Nanobody binders for a bacterial nuclease-domain protein: reading an interface one mutation at a time

The target is a bacterial protein containing a PD-(D/E)XK nuclease domain. The site poses a mixed chemical problem. Greasy target side chains (L32, L45, I49, M42) lie among charged ones: acidic E24, E27, D30 and E44, and basic R38. A binder must cover the first group without leaving the second unpaired. The binder here is a nanobody, which meets its target mainly through three loops, CDR1, CDR2 and CDR3.

All the structures and outcomes below come from computation; nothing was measured in a laboratory.

Target sequence: MTPQRSGGTRANLSGNRLERFVSEILEEIDYLYIEPNRFLPMRELEQPIYSRQFETGKSIYGKRRFVDLILYHPRLYPECLAIQCKWQASSGSVEEKYPYEVLSIHQNEYDTIIILDGGGYSAGAKQWLTNQSGKNRLKHVFNQGEFANYTNRGNLG

Starting binder sequence: QVQLVESGGGLVQAGGSLRLSCAASGFTDSIYVSYWYRQAPGKEREWVAAINNRNGLTRYADSVKGRFTISRDNAKNTVYLQMNSLKPEDTAVYYCNVAVKPYGGKSRDYWGQGTQVTVSA

Residues are numbered sequentially along each chain. The starting binder is the first incumbent; a variant predicted to be better replaces it, and its mutations are carried forward.

1. Q: If D109E went into the binder, late in CDR3, would the complex with the target be more or less stable?
A: Much more stable, by prediction, so E109 joins the incumbent. D109 has no steady contact with the target, whereas E109 forms a salt bridge with target R38. Both residues are acidic, but glutamate is one carbon longer, which probably helps it reach the arginine. Nearby, the side chain of binder S107 also gains a hydrogen bond to the backbone of target Y33.

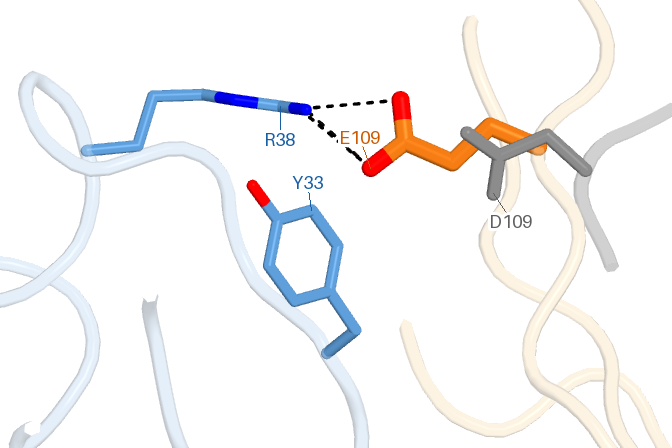
Close-up of D109E with target residues Y33 and R38; the old side chain is gray, the new one orange and the target blue. Each close-up shows one of several predicted models, with close polar atoms joined by dashes; a bond that most other predictions lack is treated as absent in the text.

2. Q: Does V33L, in CDR1, weaken binding?
A: No, predicted binding looks about unchanged, and the incumbent keeps V33. Valine packs against target L45; leucine covers L45 and adds L32. Against that, binder Y103 loses its packing on target D30. The extra greasy contact is plausible chemistry for this spot, but it brings no clear predicted gain.

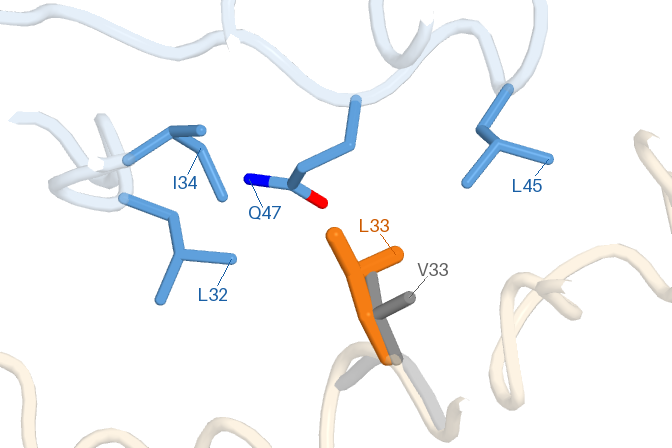
Close-up of V33L with target residues L32, I34, L45 and Q47.

3. Q: I was wondering whether you might tell me if V33F in CDR1, together with K106R in CDR3, makes this binder a weaker binder of the target.
A: Not weaker; stronger, the prediction says, and both mutations enter the incumbent. F33 packs against L32, I34, M42, L45, Q47 and I49, where V33 reached only L45. R106 rests against target E27, which K106 hardly met. A large aromatic ring suits a greasy patch, and that may be part of the gain, but the two mutations came together and the credit cannot be divided.

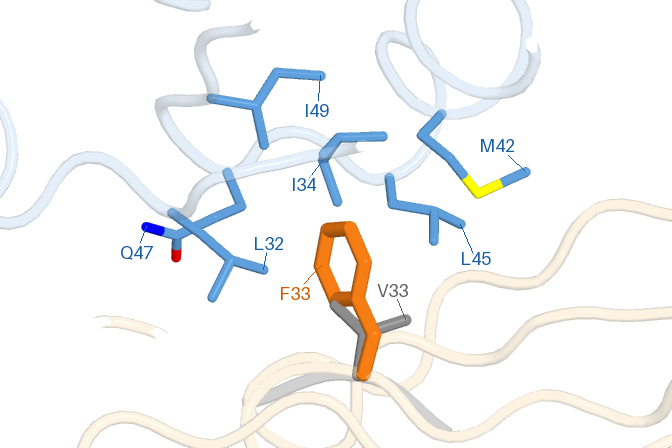
Close-up of V33F with target residues L32, I34, M42, L45, Q47 and I49.

4. Q: Say whether Y35D, in CDR1, hurts or helps the binder's binding to the target.
A: It hurts, and by a large predicted margin; Y35 stays. Y35 packs against target R38. D35 forms a salt bridge with that same arginine, yet other contacts disappear: N52 no longer packs on L45, and R54 loses its hydrogen bond to Q47. A likely reason is that aspartate is too small to replace the tyrosine's broad aromatic surface, so one new charge pair is poor compensation.

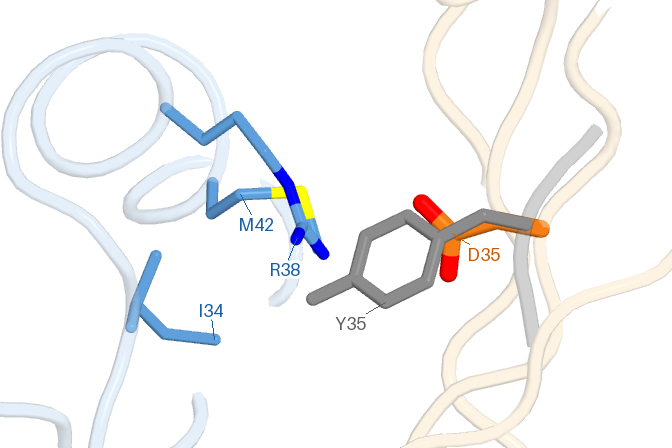
Close-up of Y35D with target residues I34, R38 and M42.

5. Q: If A99L went into the binder, in CDR3, would the complex be more or less stable?
A: Far less stable, according to the model, so A99 remains. Alanine and leucine both pack on target L32, so the mutation wins no new greasy partner. Meanwhile three hydrogen bonds vanish: R54 to Q47, K101 to the backbone of Y31, and S107 to the backbone of Y33. K101 does gain a salt bridge with D30. Perhaps the bulkier leucine crowds its surroundings and disturbs these neighbors.

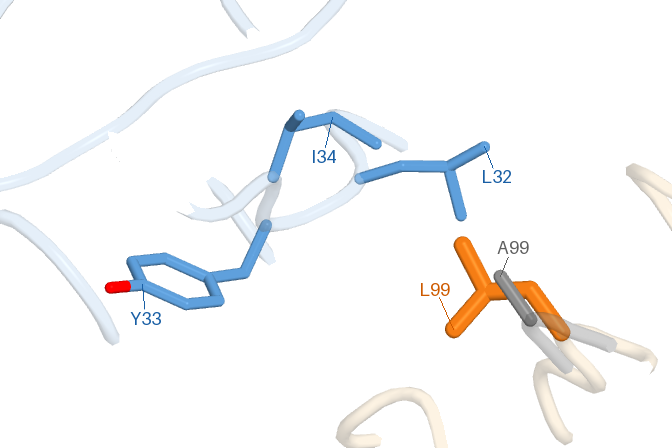
Close-up of A99L with target residues L32, Y33 and I34.

6. Q: Does N97S, in CDR3, weaken binding?
A: No, the predicted binding is about the same, and the incumbent stands. N97 only grazes target R38, and S97 has no steady contact at all. With so little at stake here, a neutral result is unsurprising. The variant also relieves a minor clash of charge, since binder E109 no longer sits close to target E35, but this brings no visible benefit.

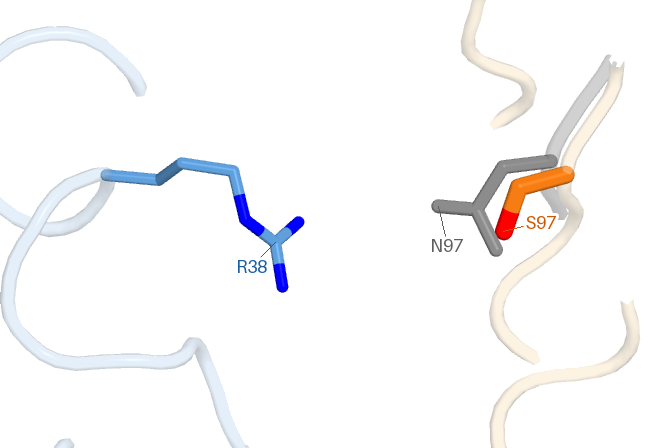
Close-up of N97S with target residue R38.

7. Q: I was wondering whether you might tell me if L57I plus T58I, side by side in CDR2, makes this a weaker binder of the target.
A: Yes, a much weaker one, by prediction; the incumbent keeps L57 and T58. The direct contacts hardly show why. I57 packs on L45 and E46 just as L57 does, and T58 had only a faint touch on L45, which I58 lacks. Farther away, R54 loses its hydrogen bond to Q47 and K101 loses its bond to the backbone of Y31. The cause stays open, as does which mutation is responsible.

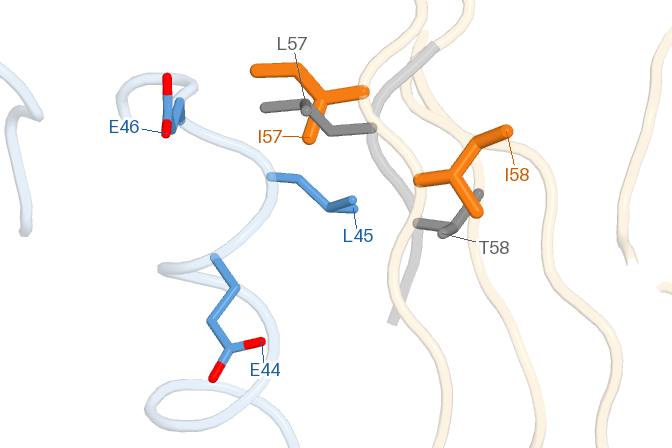
Close-up of L57I and T58I with target residues E44, L45 and E46.

8. Q: Say whether S107R, in CDR3, hurts or helps binding to the target.
A: It hurts badly in the prediction, and S107 stays. In the incumbent, S107 bonds to target E27 through both its backbone and its side chain, and its side chain also bonds to the backbone of Y33. With R107 the model finds no arrangement it can trust, so new contacts cannot be read. Arginine lacks serine's small hydroxyl group, and losing that is a probable part of the problem.

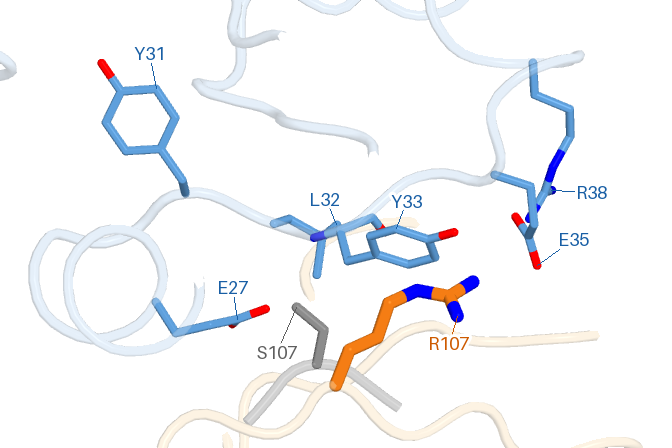
Close-up of S107R with target residues E27, Y31, L32, Y33, E35 and R38.

9. Q: If P102D went into the binder, in CDR3, would the complex be more or less stable?
A: More stable, the model predicts, and D102 joins the incumbent. Neither P102 nor D102 has a steady contact with the target, and no other contact changes to account for the gain. The contacts leave this improvement unexplained.

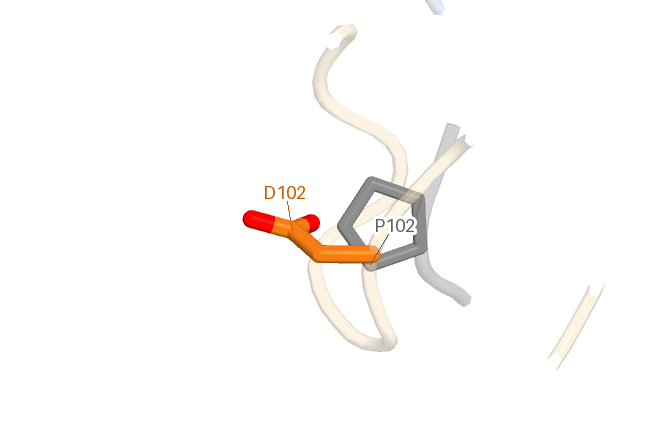
Close-up of P102D, with the old binder laid onto the new pose and no target residue close enough to be drawn.

10. Q: Does N52K, in CDR2, weaken binding?
A: Yes, severely, by prediction; N52 is retained. N52 packs on target L45 and its side chain bonds to the L45 backbone. K52 still packs on L45 and adds hydrogen bonds to Q47 and to the backbone of E46. But R54 loses both its salt bridge with D30 and its bond to Q47, and N55 loses its bond to the L45 backbone. The longer lysine may be taking over Q47 at the expense of its neighbors.

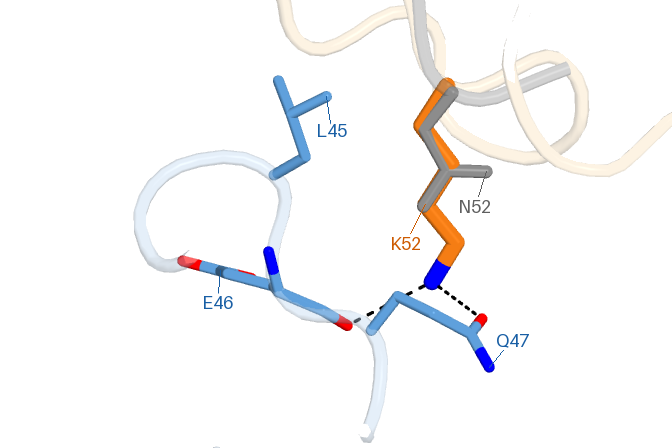
Close-up of N52K with target residues L45, E46 and Q47.

11. Q: I was wondering whether you might tell me if R54L, in CDR2, makes this binder a weaker binder of the target.
A: Yes, a weaker binder is expected, so R54 stays. R54 holds a salt bridge with target D30 and a hydrogen bond to Q47. L54 merely brushes Q47. Leucine has neither charge nor hydrogen-bonding groups in its side chain, so it cannot replace either contact, which probably explains the loss.

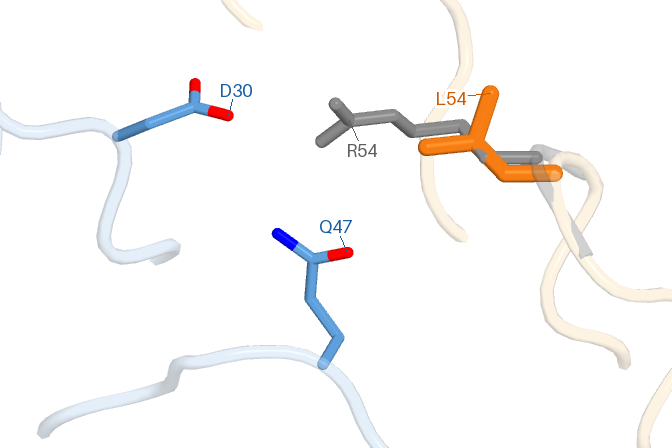
Close-up of R54L with target residues D30 and Q47.

12. Q: Say whether R106S, in CDR3, hurts or helps binding to the target.
A: It hurts, by prediction, and the incumbent keeps R106. That arginine forms a salt bridge with target E24; S106 has only a glancing contact with E27. Serine is short and uncharged, so the likely cost is the lost charge pair.

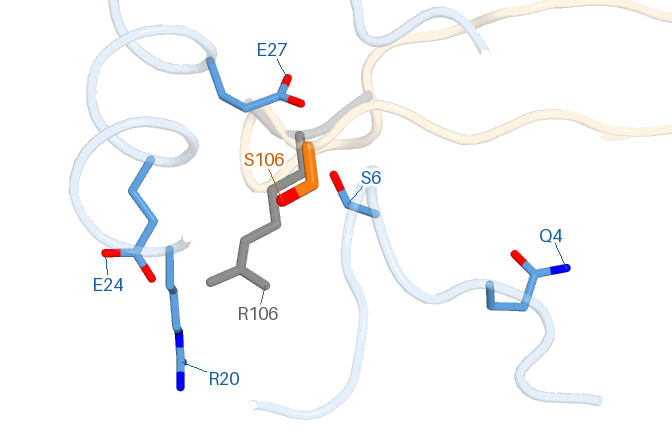
Close-up of R106S with target residues Q4, S6, R20, E24 and E27.

13. Q: If S107M went into the binder, would the complex be more or less stable?
A: Far less stable, the prediction says; S107 holds its place in CDR3. The model again offers no dependable placement, so M107's contacts remain unknown. What is at risk is clear from the incumbent: serine's side-chain bonds to E27 and to the backbone of Y33. Methionine's side chain has no hydroxyl to make them, a reason that would fit S107R too.

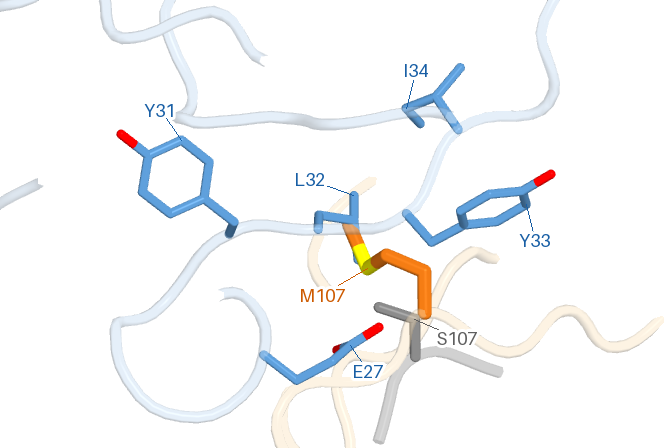
Close-up of S107M laid onto the earlier design's pose, with target residues E27, Y31, L32, Y33 and I34.

14. Q: Do R54E and L57Y, both in CDR2, weaken binding when made together?
A: Yes, by a wide predicted margin, and neither is kept. E54 has no steady contact, so the links from R54 to D30 and Q47 are gone. Y57 still packs on L45 and E46, as L57 does, while N52 stops packing on L45. Swapping a positive charge for a negative one opposite acidic D30 is likely to be unfavorable, and R54L alone was also predicted to be worse. Still, the share owed to L57Y is unknown.

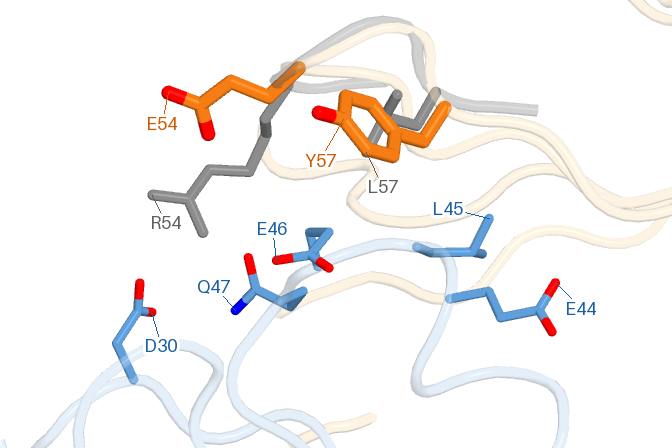
Close-up of R54E and L57Y with target residues D30, E44, L45, E46 and Q47.

15. Q: I was wondering whether you might tell me if S107D makes this binder a weaker binder of the target.
A: Yes, a far weaker one in the prediction, so CDR3 keeps S107. Once more the modelled complex is too uncertain to yield contacts. Aspartate is close to serine in size, but it too lacks the hydroxyl, and it would bring a negative charge toward acidic E27.

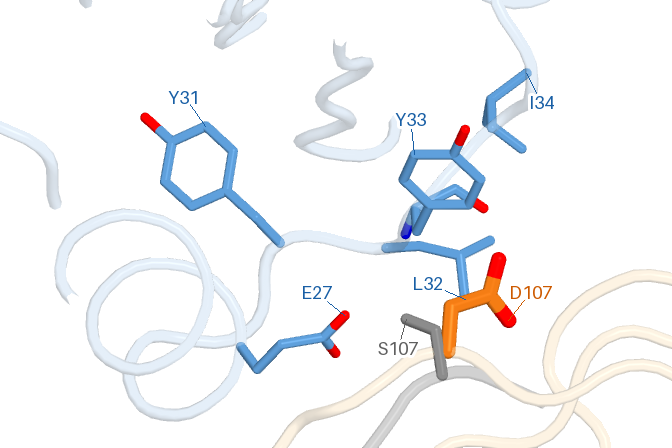
Close-up of S107D laid onto the earlier design's pose, with target residues E27, Y31, L32, Y33 and I34.

16. Q: Say whether R59Y, in CDR2, hurts or helps binding to the target.
A: It hurts greatly, by prediction, and R59 stays. R59 packs on target E44 and forms a salt bridge with it. For Y59 the model gives no reliable pose. Tyrosine is large enough to pack but carries no positive charge, so an unpaired E44 is a reasonable suspect.

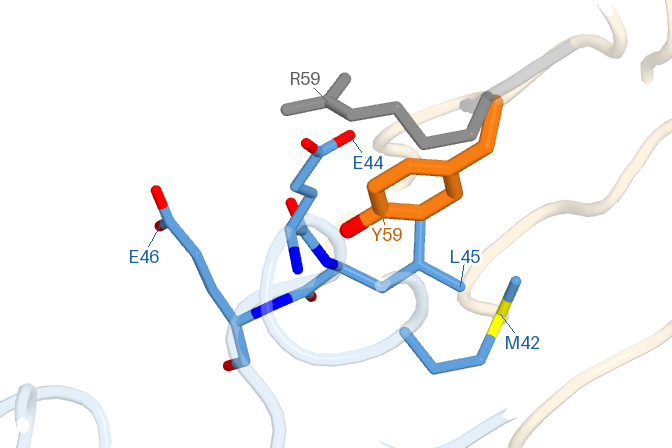
Close-up of R59Y laid onto the earlier design's pose, with target residues M42, E44, L45 and E46.

17. Q: If G104R went into the binder, in CDR3, would the complex be more or less stable?
A: About equally stable, the model suggests, so the incumbent is unchanged. Neither G104 nor R104 has a steady contact with the target. An added positive charge appears to count for little when it finds no partner.

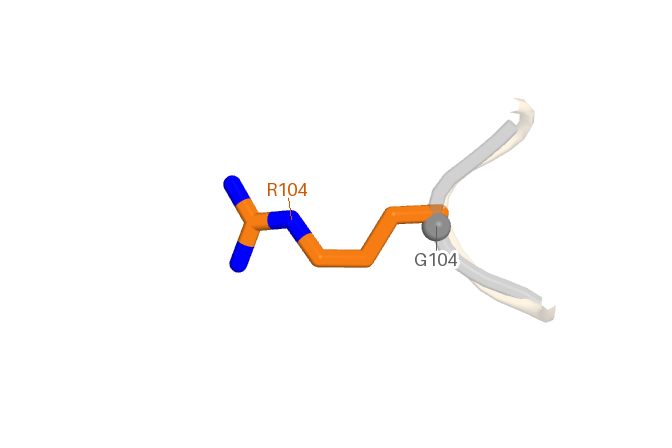
Close-up of G104R, with no target residue close enough to be drawn.

The overall best is therefore the incumbent carrying D109E, V33F, K106R and P102D, predicted to bind far better than the starting binder.

Final binder sequence: QVQLVESGGGLVQAGGSLRLSCAASGFTDSIYFSYWYRQAPGKEREWVAAINNRNGLTRYADSVKGRFTISRDNAKNTVYLQMNSLKPEDTAVYYCNVAVKDYGGRSREYWGQGTQVTVSA

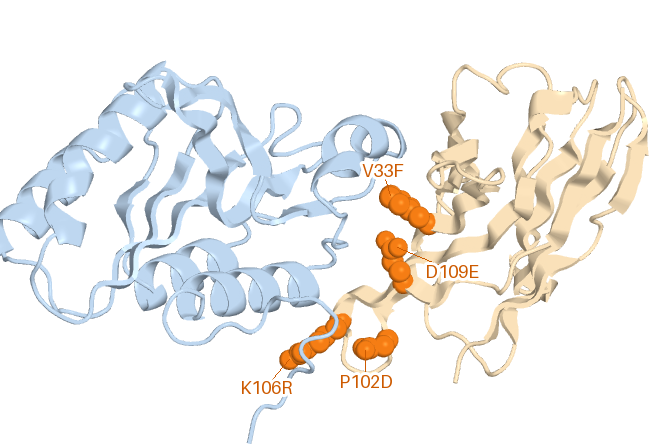
The whole final complex, with the target pale blue, the binder pale orange and the side chains that differ from the start shown as orange spheres.

What this target wants from a binder

The predictions favor greasy, aromatic cover at the center and matched charges around it. In CDR1, they favor Y35 over aspartate, and F33 sits well against L32, L45 and I49, though its benefit was seen only alongside K106R. In CDR2, N52 seems best left as a compact polar residue, while R54 and R59 supply positive charge for D30 and E44. L57 packs on L45 and E46, but its replacements were tried only in pairs, so its own importance is uncertain.

In CDR3, the predictions favor a small residue at 99, serine at 107, and an acid long enough to meet R38 at 109. A positive residue at 106 suits E24 and E27; serine there looks worse, but arginine was never compared with lysine on its own. D102 helps for reasons the contacts do not reveal, and positions 97 and 104 appear tolerant of the single change tried at each.

What to avoid, on this evidence, is extra bulk at 99, any of the three replacements tried at 107, and the loss of positive charge at 54 or 59. A new contact is no guarantee either: Y35D and N52K both gain bonds to the target, yet both are predicted to be much worse, as neighboring contacts fall away.